# Antibody Fv substitutions against the Acidianus KEOPS complex Pcc1-like subunit

Target, the Pcc1-like subunit: MKANIKIVADSYYAKEIVESMKIDNVDIPKGMDIKMSYTKNQIIVELSIEVTSSKSILTLRNTADEILEQITLLNNLLQKKDR

Starting Fv, numbered sequentially along each chain: VH: QVQLQQSGPGLVKPSGTLSLTCAVSGASIINVPNLSWVRQSPGRGLEWIGGIYIKGITKYSPSLKSRVTMSVDQPKNQFSLHLTSVTAADTAVYYCARRQLSNLYWGQGTLVTVSS VL: DIQLTQSPSSLSVSVGDRVTITCRASQAISTFFAWYQQKPGKAPKLLLYAASVLKSGVPSRFSGSGSGTDFTLTISSLQPEDFATYYCQHYYYEIFFGGGTKVEIK

Folding the sequences together gives this model.
């Protein structure tokens, strides 16, 4: 059984942020898949994890929170630089 | 797989400038969102010196910001640390690091000794 | 400015012991928190991130908990390879480290 989270974030810097955040499978929590993509003005992140315990759900939530905070950090830095 | 290789002199005279370089392989440095220098000494443990973020944006530790600069050399796929006006208190093992999501990739470390 | 106060500074323990290391932030933090293991002559190795998520390949005897200002690393049954120095870290774009906890053989 899999659990999923989808993040859709608005950003004028969607391409730059996604390309800088590319993730390889070596460092992903066991049983998790993370896919990142972008449109011109949106960042799309899809996370899934194979649920084997209650820890699986916590791992999914915490990883999604970290990704969202990283997106926010990079977007804020790029906005400041462009001002 | 991303790897970091450090280079630079291990001995620096007092009042001189400490200069270290970190070469990145396995990824383009312009795409790396978080590059850092960290040092470690017996008296202070691990200490973040500063970081380079997307598009060359830099942040430095407040305690070191008057003496530190960092730069990126995109053609060589390298980033560098410069720390001026060094004293014996700057003797430490210096690490470069990059972050991709939750993982840090550490360089091998360079012991830099500040001595006459 | 965030300060991380790690305790204890050292532990003298035996194989099989349960080990608890704490880290306190000087103010509530809303970003991520990590634990590192370091052996002499080596770079630090990430054990946990996001306060409680084990990095791939880290044994399940390691666990982390906490939020706000109080964070804990636990080793449920210490193994010989676990004698090392442990560091807490708050990470965002500025990075803060605790002072370290040396875990030594009794």
């Amino acid at each position: 059984m899999k659990a999923n989270i989808k993040i859709v974030a608005d950003s004028y810097y969607a391409k730059e942020i996604v390309e800088s955040m590319k993730i390889d499978n070596v460092d992903i929590p066991k049983g998790m898949d993370i896919k990142m993509s972008y449109t011109k003005n949106q960042i799309i992140v899809e996370l899934s994890i194979e649920v084997t315990s209650s820890k699986s759900i916590l791992t999914l939530r915490n990883t999604a929170d970290e990704i969202l905070e990283q997106i926010t950090l990079l977007n804020n830095l790029l906005q400041k630089k462009d001002r | 797989q991303v790897q970091l290789q450090q280079s630079g002199p291990g001995l620096v005279k007092p009042s001189g400038t400490l200069s270290l370089t970190c070469a990145v392989s396995g990824a383009s440095i312009i795409n790396v969102p978080n590059l850092s220098w960290v040092r470690q000494s017996p008296g202070r443990g691990l200490e973040w010196i500063g970081g380079i973020y997307i598009k060359g944006i830099t942040k430095y530790s407040p305690s070191l910001k008057s003496r530190v600069t960092m730069s990126v050399d995109q053609p060589k796929n390298q980033f560098s640390l410069h720390l001026t006006s060094v004293t014996a208190a700057d003797t430490a093992v210096y690490y470069c690091a990059r972050r991709q999501l939750s993982n840090l990739y550490w360089g091998q470390g360079t012991l830099v000794t500040v001595s006459s | 400015d965030i300060q991380l106060t790690q305790s204890p500074s050292s532990l003298s323990v035996s194989v099989g012991d349960r080990v608890t290391i704490t880290c306190r932030a000087s103010q509530a933090i809303s970003t991520f928190f990590a634990w590192y293991q370091q052996k002499p002559g080596k770079a630090p190795k990430l054990l946990l991130y996001a306060a409680s998520v084990l990095k791939s390949g880290v044994p399940s005897r390691f666990s982390g908990s906490g939020s706000g200002t109080d964070f804990t690393l636990t080793i449920s049954s210490l193994q010989p390879e676990d004698f090392a120095t442990y560091y807490c870290q708050h990470y965002y774009y500025e990075i803060f480290f605790g002072g370290g906890t040396k875990v030594e053989i009794k």

All structures and binding effects described here were predicted by computation, not measured.

## 1. Heavy-chain I57L + light-chain Y49F

This candidate had a negative predicted effect. In CDR-H2, leucine packed against target L77 and K81, as isoleucine had. At light-chain framework position 49, removing the hydroxyl exchanged glancing contacts for packing on target P29. These modest changes did not explain the decline.

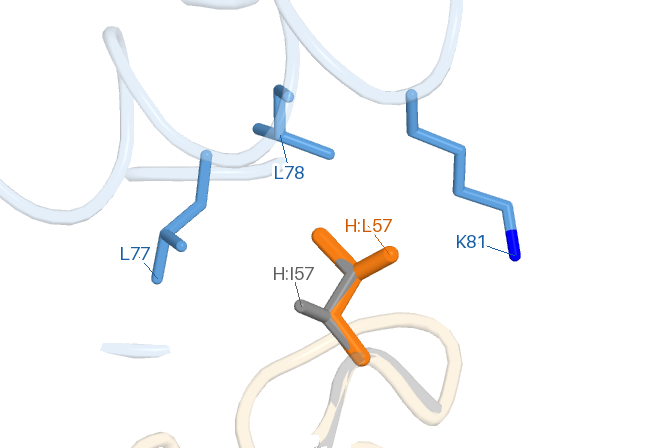
Heavy-chain I57L near target L77, L78 and K81, with the old side chain gray, the new one orange and target residues blue. In every panel, a dashed line is a polar contact in that particular model; some don't hold up in repeat predictions, and the text doesn't count them.

## 2. Heavy-chain I57F + L101W + light-chain Y91N

The predicted effect was negative. Heavy-chain F57 kept the same partners, while the larger W101 in CDR-H3 reached target I34 and E66 as well as I67. In CDR-L3, N91 lost the tyrosine's hydrogen bond and packing with target E66. The three contributions could not be separated.

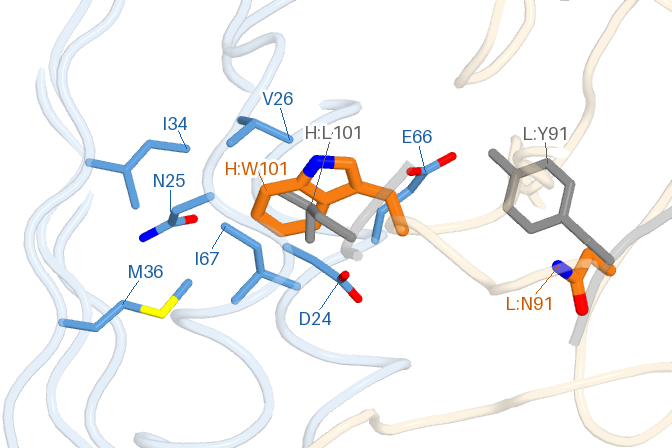
Heavy-chain L101W + light-chain Y91N, with target residues including I34, E66 and I67.

## 3. Light-chain S52F + Y93L

Together, these substitutions were predicted to be neutral. In CDR-L2, F52 traded a hydrogen bond to target N62 for packing against target K55, L58 and N62. In CDR-L3, leucine preserved the contact with target L73, suggesting that no aromatic ring was needed there.

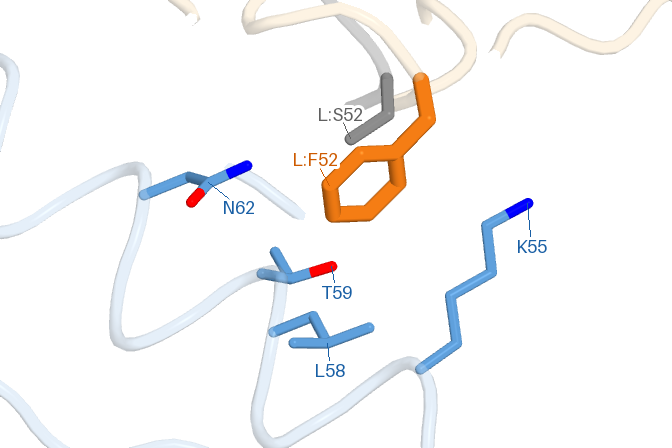
Light-chain S52F beside target K55, L58, T59 and N62.

## 4. Heavy-chain I54F + light-chain S52F

A negative effect was predicted. In CDR-H2, F54 retained target E16, L74 and L78 and added S20, while light-chain F52 again replaced a hydrogen bond with packing. Since S52F had been tolerated in candidate 3, the ring at heavy-chain 54 was the likelier liability, perhaps fitting less well between the target's helices.

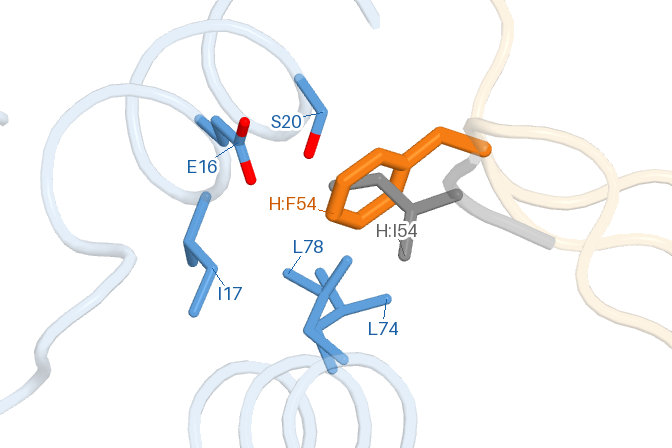
Heavy-chain I54F among target E16, I17, S20, L74 and L78.

## 5. Heavy-chain L101A + N103R + light-chain Y93D

The prediction was essentially unchanged. In CDR-H3, A101 contacted target E66 instead of I67, and R103 formed a salt bridge with E66. Light-chain D93 lost target L73, and light-chain Y91 lost E66. The new charge pair may have offset these losses.

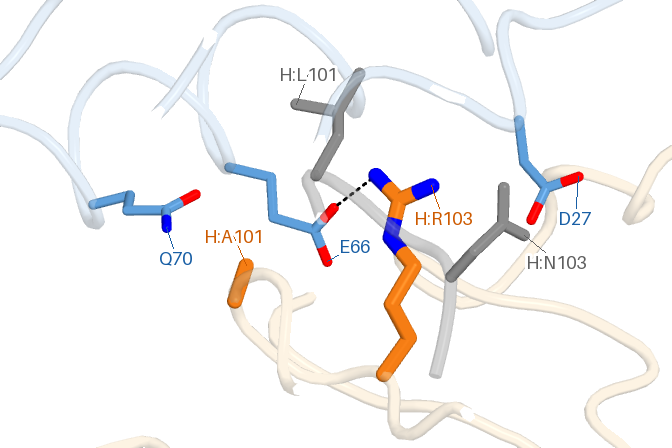
Heavy-chain L101A + N103R near target D27, E66 and Q70, with the old binder overlaid on the new pose.

## 6. Heavy-chain I54D + Y105R

Here the predicted effect was strongly negative, and no reliable binding pose emerged. Heavy-chain I54 had packed against target E16, L74 and L78, and Y105 in CDR-H3 had hydrogen-bonded to target D27. An aspartate between leucines and a glutamate would plausibly be unfavorable, although Y105R may also have contributed.

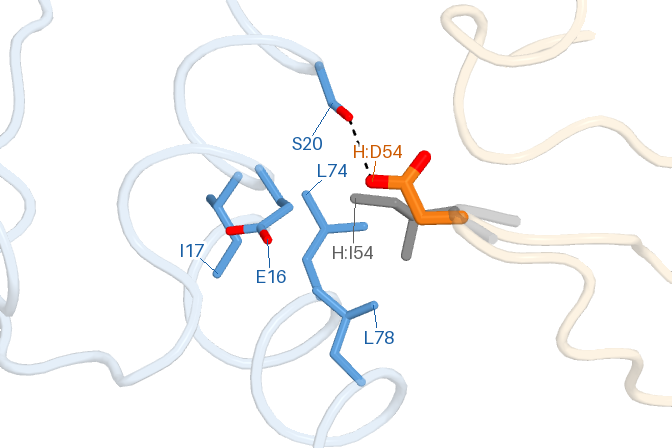
Heavy-chain I54D with target E16, I17, S20, L74 and L78.

## 7. Light-chain Y49Q + Y93I

This pair made little predicted difference. Glutamine at framework position 49 only grazed the target, like the tyrosine before it, and I93 maintained packing on target L73. Light-chain Y91 stopped packing against target E66 at no evident cost.

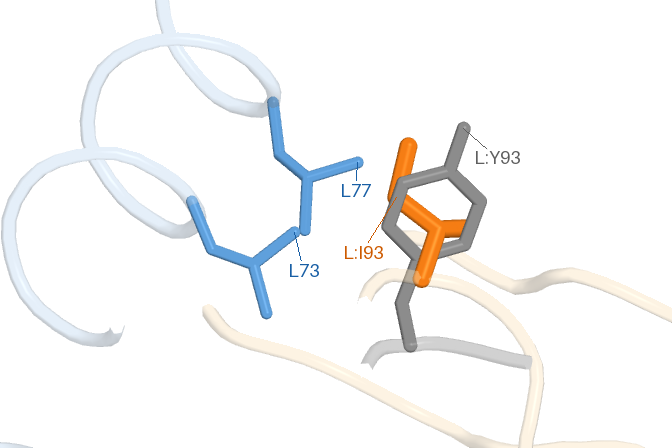
Light-chain Y93I beside target L73 and L77.

## 8. Heavy-chain I57R + light-chain A50E

The computed effect was negative. Heavy-chain R57 left target L77 and K81 to pack on L78 and hydrogen-bond to its backbone. In CDR-L2, E50 gave up alanine's packing and backbone hydrogen bond with target N62 and approached target D65, where like charges probably repelled.

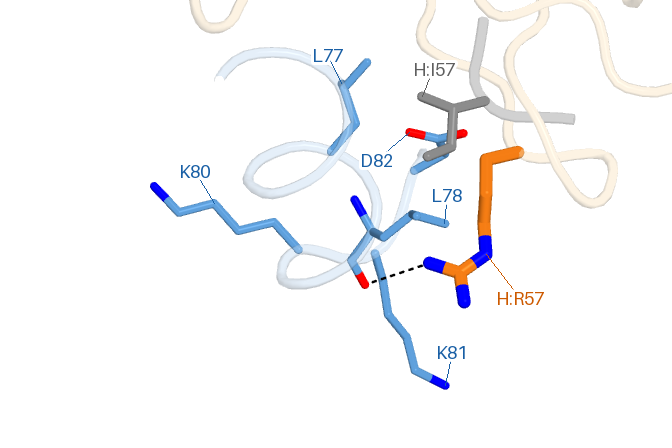
Heavy-chain I57R near target L77, L78, K80, K81 and D82.

## 9. Light-chain F32S + V53I

The predicted effect was positive, and this candidate became the best design so far. In CDR-L1, F32 had lain against acidic target D65, E66 and E69. Serine instead hydrogen-bonded to E69, as did neighboring light-chain S30, suggesting that small hydroxyls suited this surface. In CDR-L2, the longer I53 added target P29 to its contact with T59. The gain came despite light-chain Y91 losing target E66.

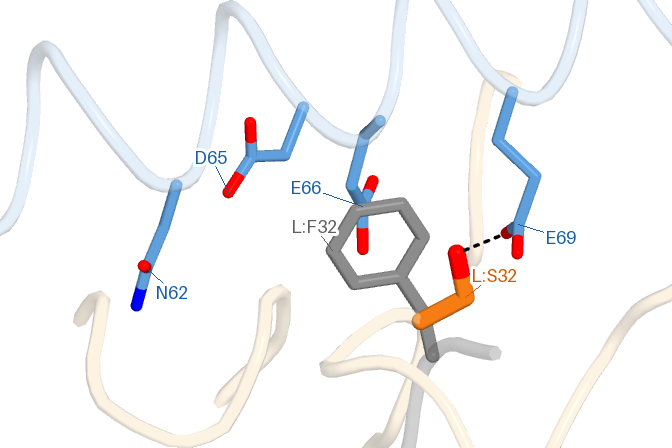
Light-chain F32S facing target N62, D65, E66 and E69.

## 10. Heavy-chain G26S + light-chain F33V + S52R

A large negative effect was predicted relative to candidate 9. Neither heavy-chain S26 in CDR-H1 nor light-chain V33 in CDR-L1 made steady target contact. Light-chain R52 lost its hydrogen bond to target N62 and approached target R61, a likely repulsion. Light-chain S30 and A50 also lost hydrogen bonds, possibly reflecting disturbed loops.

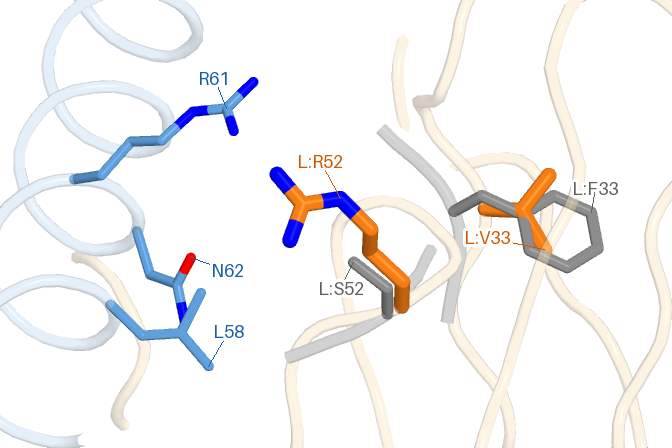
Light-chain S52R + F33V with target L58, R61 and N62, the old binder overlaid on the new pose.

## 11. Light-chain F33Y + S52D

This combination was negative in the prediction. Light-chain D52 kept the hydrogen bond to target N62 and added one involving backbone atoms with target K55, while Y33 remained marginal to the interface. Heavy-chain Y53 lost target L73, but the contacts offered no clear explanation.

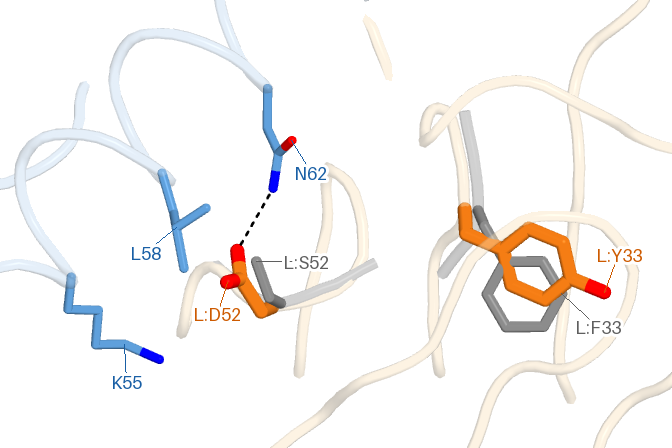
Light-chain S52D + F33Y with target K55, L58 and N62.

## 12. Heavy-chain N31L + V32Y + P33L

The predicted effect was neutral. P33 had packed on target S20, with its two CDR-H1 neighbors only brushing the target, and none of the replacements made steady contact. Heavy-chain R99 gained a hydrogen bond to target Q70, which may have compensated.

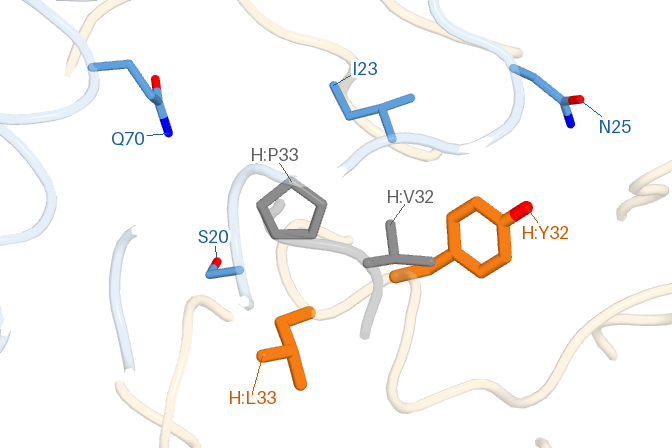
Heavy-chain V32Y + P33L near target S20, I23, N25 and Q70.

## 13. Heavy-chain K55G + light-chain T31L + A50M

The computed effect was strongly negative. In CDR-H2, glycine removed a salt bridge to target E16 and packing on E16, L78 and K81, leaving a backbone hydrogen bond to K81. Light-chain L31 made only slight contact, and the bulkier M50 packed on target D65 and E66 but lost backbone hydrogen bonds to N62 and E66. Either loss could have been costly.

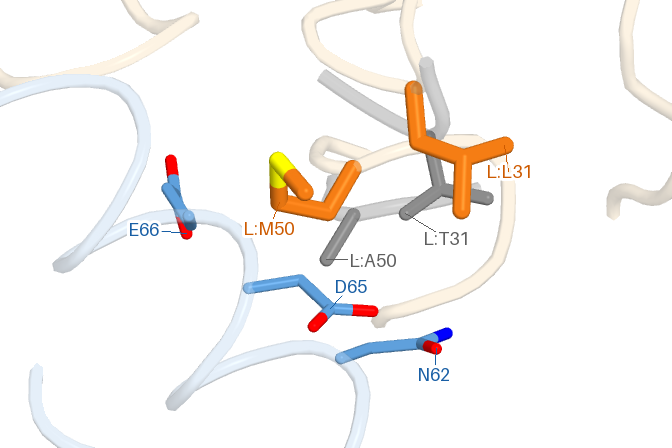
Light-chain A50M + T31L beside target N62, D65 and E66.

## 14. Heavy-chain V32I + light-chain Y91F + Y93L

No appreciable effect was predicted. Heavy-chain 32 and light-chain 91 had little target contact before or after. Light-chain L93 lost tyrosine's hydrogen bond to target N76 but still packed on L73 and L77, so that bond appeared dispensable.

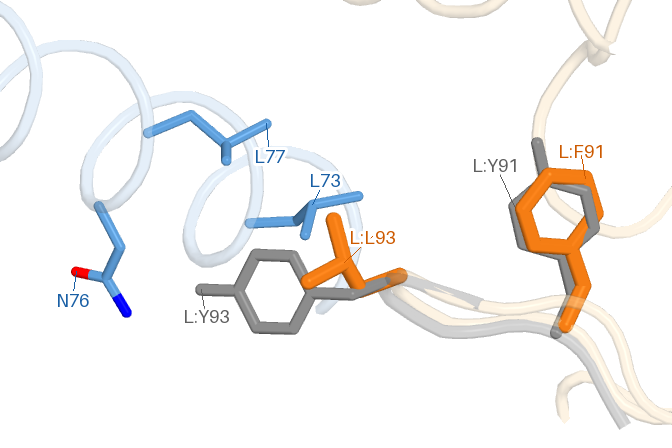
Light-chain Y93L + Y91F with target L73, N76 and L77.

## 15. Heavy-chain R99W + S102D + light-chain Y92H

These substitutions had a large negative predicted effect. In CDR-H3, S102 had hydrogen-bonded to target E66 through both backbone and side chain. Aspartate lost these bonds, probably because the two carboxylates repelled. Heavy-chain W99 found no steady partner, while light-chain H92 packed on target E69. The pose shifted, and heavy-chain Y53 and I54 lost contacts.

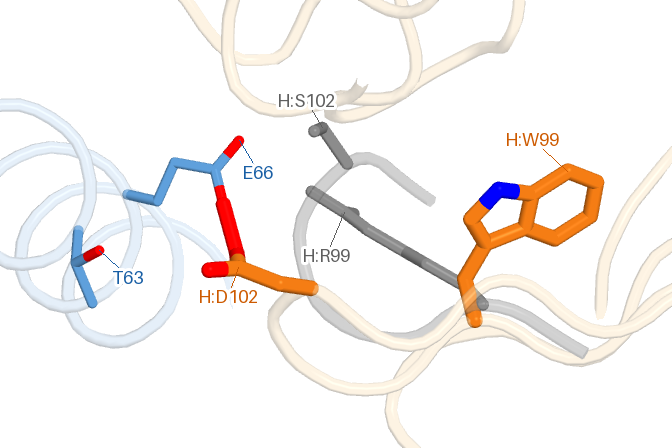
Heavy-chain S102D + R99W near target T63 and E66, with the old binder overlaid on the new pose.

## 16. Heavy-chain P33I + K55R + light-chain T31V

A positive predicted effect made this candidate the best design so far. Heavy-chain R55 kept lysine's packing and bridged to target D82 as well as E16, plausibly through its broader charged group. Heavy-chain I33 packed on target M21 and Q70 rather than S20, and light-chain V31 packed more firmly on target N62. Heavy-chain R99 and light-chain Y91 also re-engaged target E66, although CDR-H2 lost some packing. No single substitution could be credited.

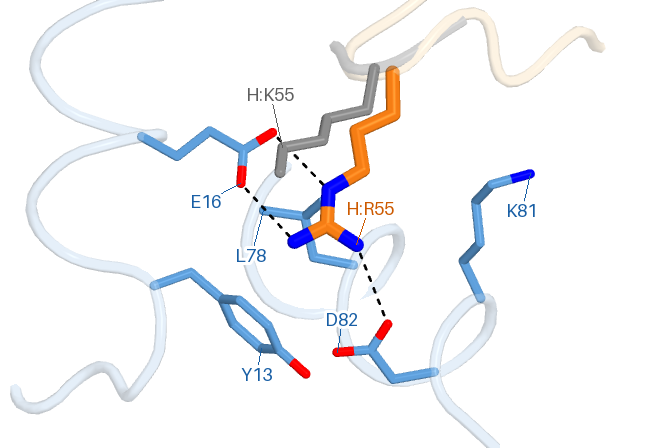
Heavy-chain K55R among target Y13, E16, L78, K81 and D82.

## 17. Light-chain A51V + Y91A

Relative to candidate 16, the predicted effect was positive, and both substitutions were kept. In CDR-L2, V51 only grazed target N62, as alanine had. Light-chain A91 gave up the hydrogen bond and packing with target E66, and heavy-chain R99 lost its salt bridge there. Heavy-chain Y53 regained target L73, and I33 moved from target M21 to S20. The smaller residue at 91 may have let the Fv settle differently, but the contacts did not establish why it improved.

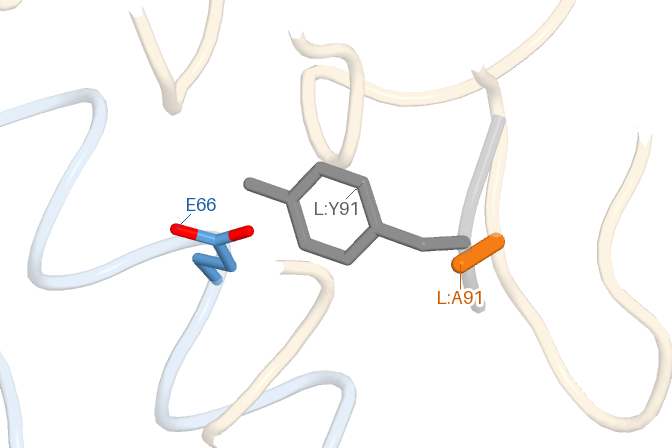
Light-chain Y91A beside target E66.

## What the predictions favor

Candidate 17 was the best overall, combining heavy-chain P33I + K55R with light-chain T31V + F32S + A51V + V53I + Y91A. It had a confidently modelled interface and a large positive predicted effect relative to the start.

Final design: VH: QVQLQQSGPGLVKPSGTLSLTCAVSGASIINVINLSWVRQSPGRGLEWIGGIYIRGITKYSPSLKSRVTMSVDQPKNQFSLHLTSVTAADTAVYYCARRQLSNLYWGQGTLVTVSS VL: DIQLTQSPSSLSVSVGDRVTITCRASQAISVSFAWYQQKPGKAPKLLLYAVSILKSGVPSRFSGSGSGTDFTLTISSLQPEDFATYYCQHAYYEIFFGGGTKVEIK

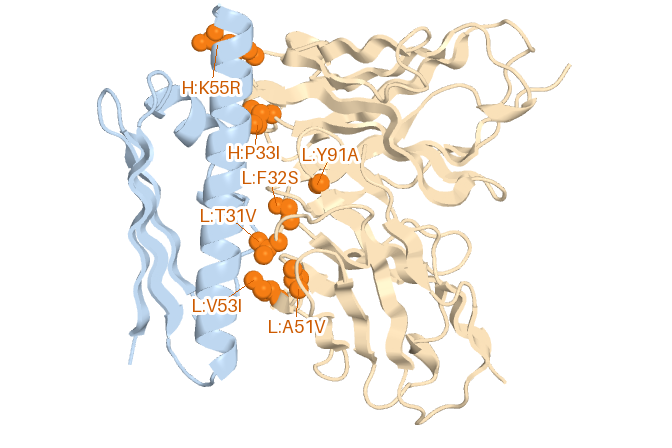
The final complex, with the target pale blue, the binder pale orange and side chains differing from the start as orange spheres.

Because substitutions were always combined, individual preferences remain inferences. The predictions favor hydrophobic coverage of target L73, L74, L77 and L78, supplied by heavy-chain I33, Y53, I54 and I57 and light-chain Y92 and Y93. Light-chain 93 tolerated varied replacements, whereas every candidate altering heavy-chain I54 or I57 fared worse. At the edge of this patch, they favor a long basic residue at heavy-chain 55, reaching target E16 and D82.

Against target E66 and E69, the predictions favor small hydrogen-bond donors: serines at heavy-chain 102 and light-chain 30 and 32. They also favor a small light-chain 50, preserving the backbone bond to target N62, and aliphatic light-chain 31 and 53 against target N62, T59 and P29. They argue against removing the heavy-chain 55 side chain, placing acidic residues near target E16, D65 or E66, and placing arginine beside target R61.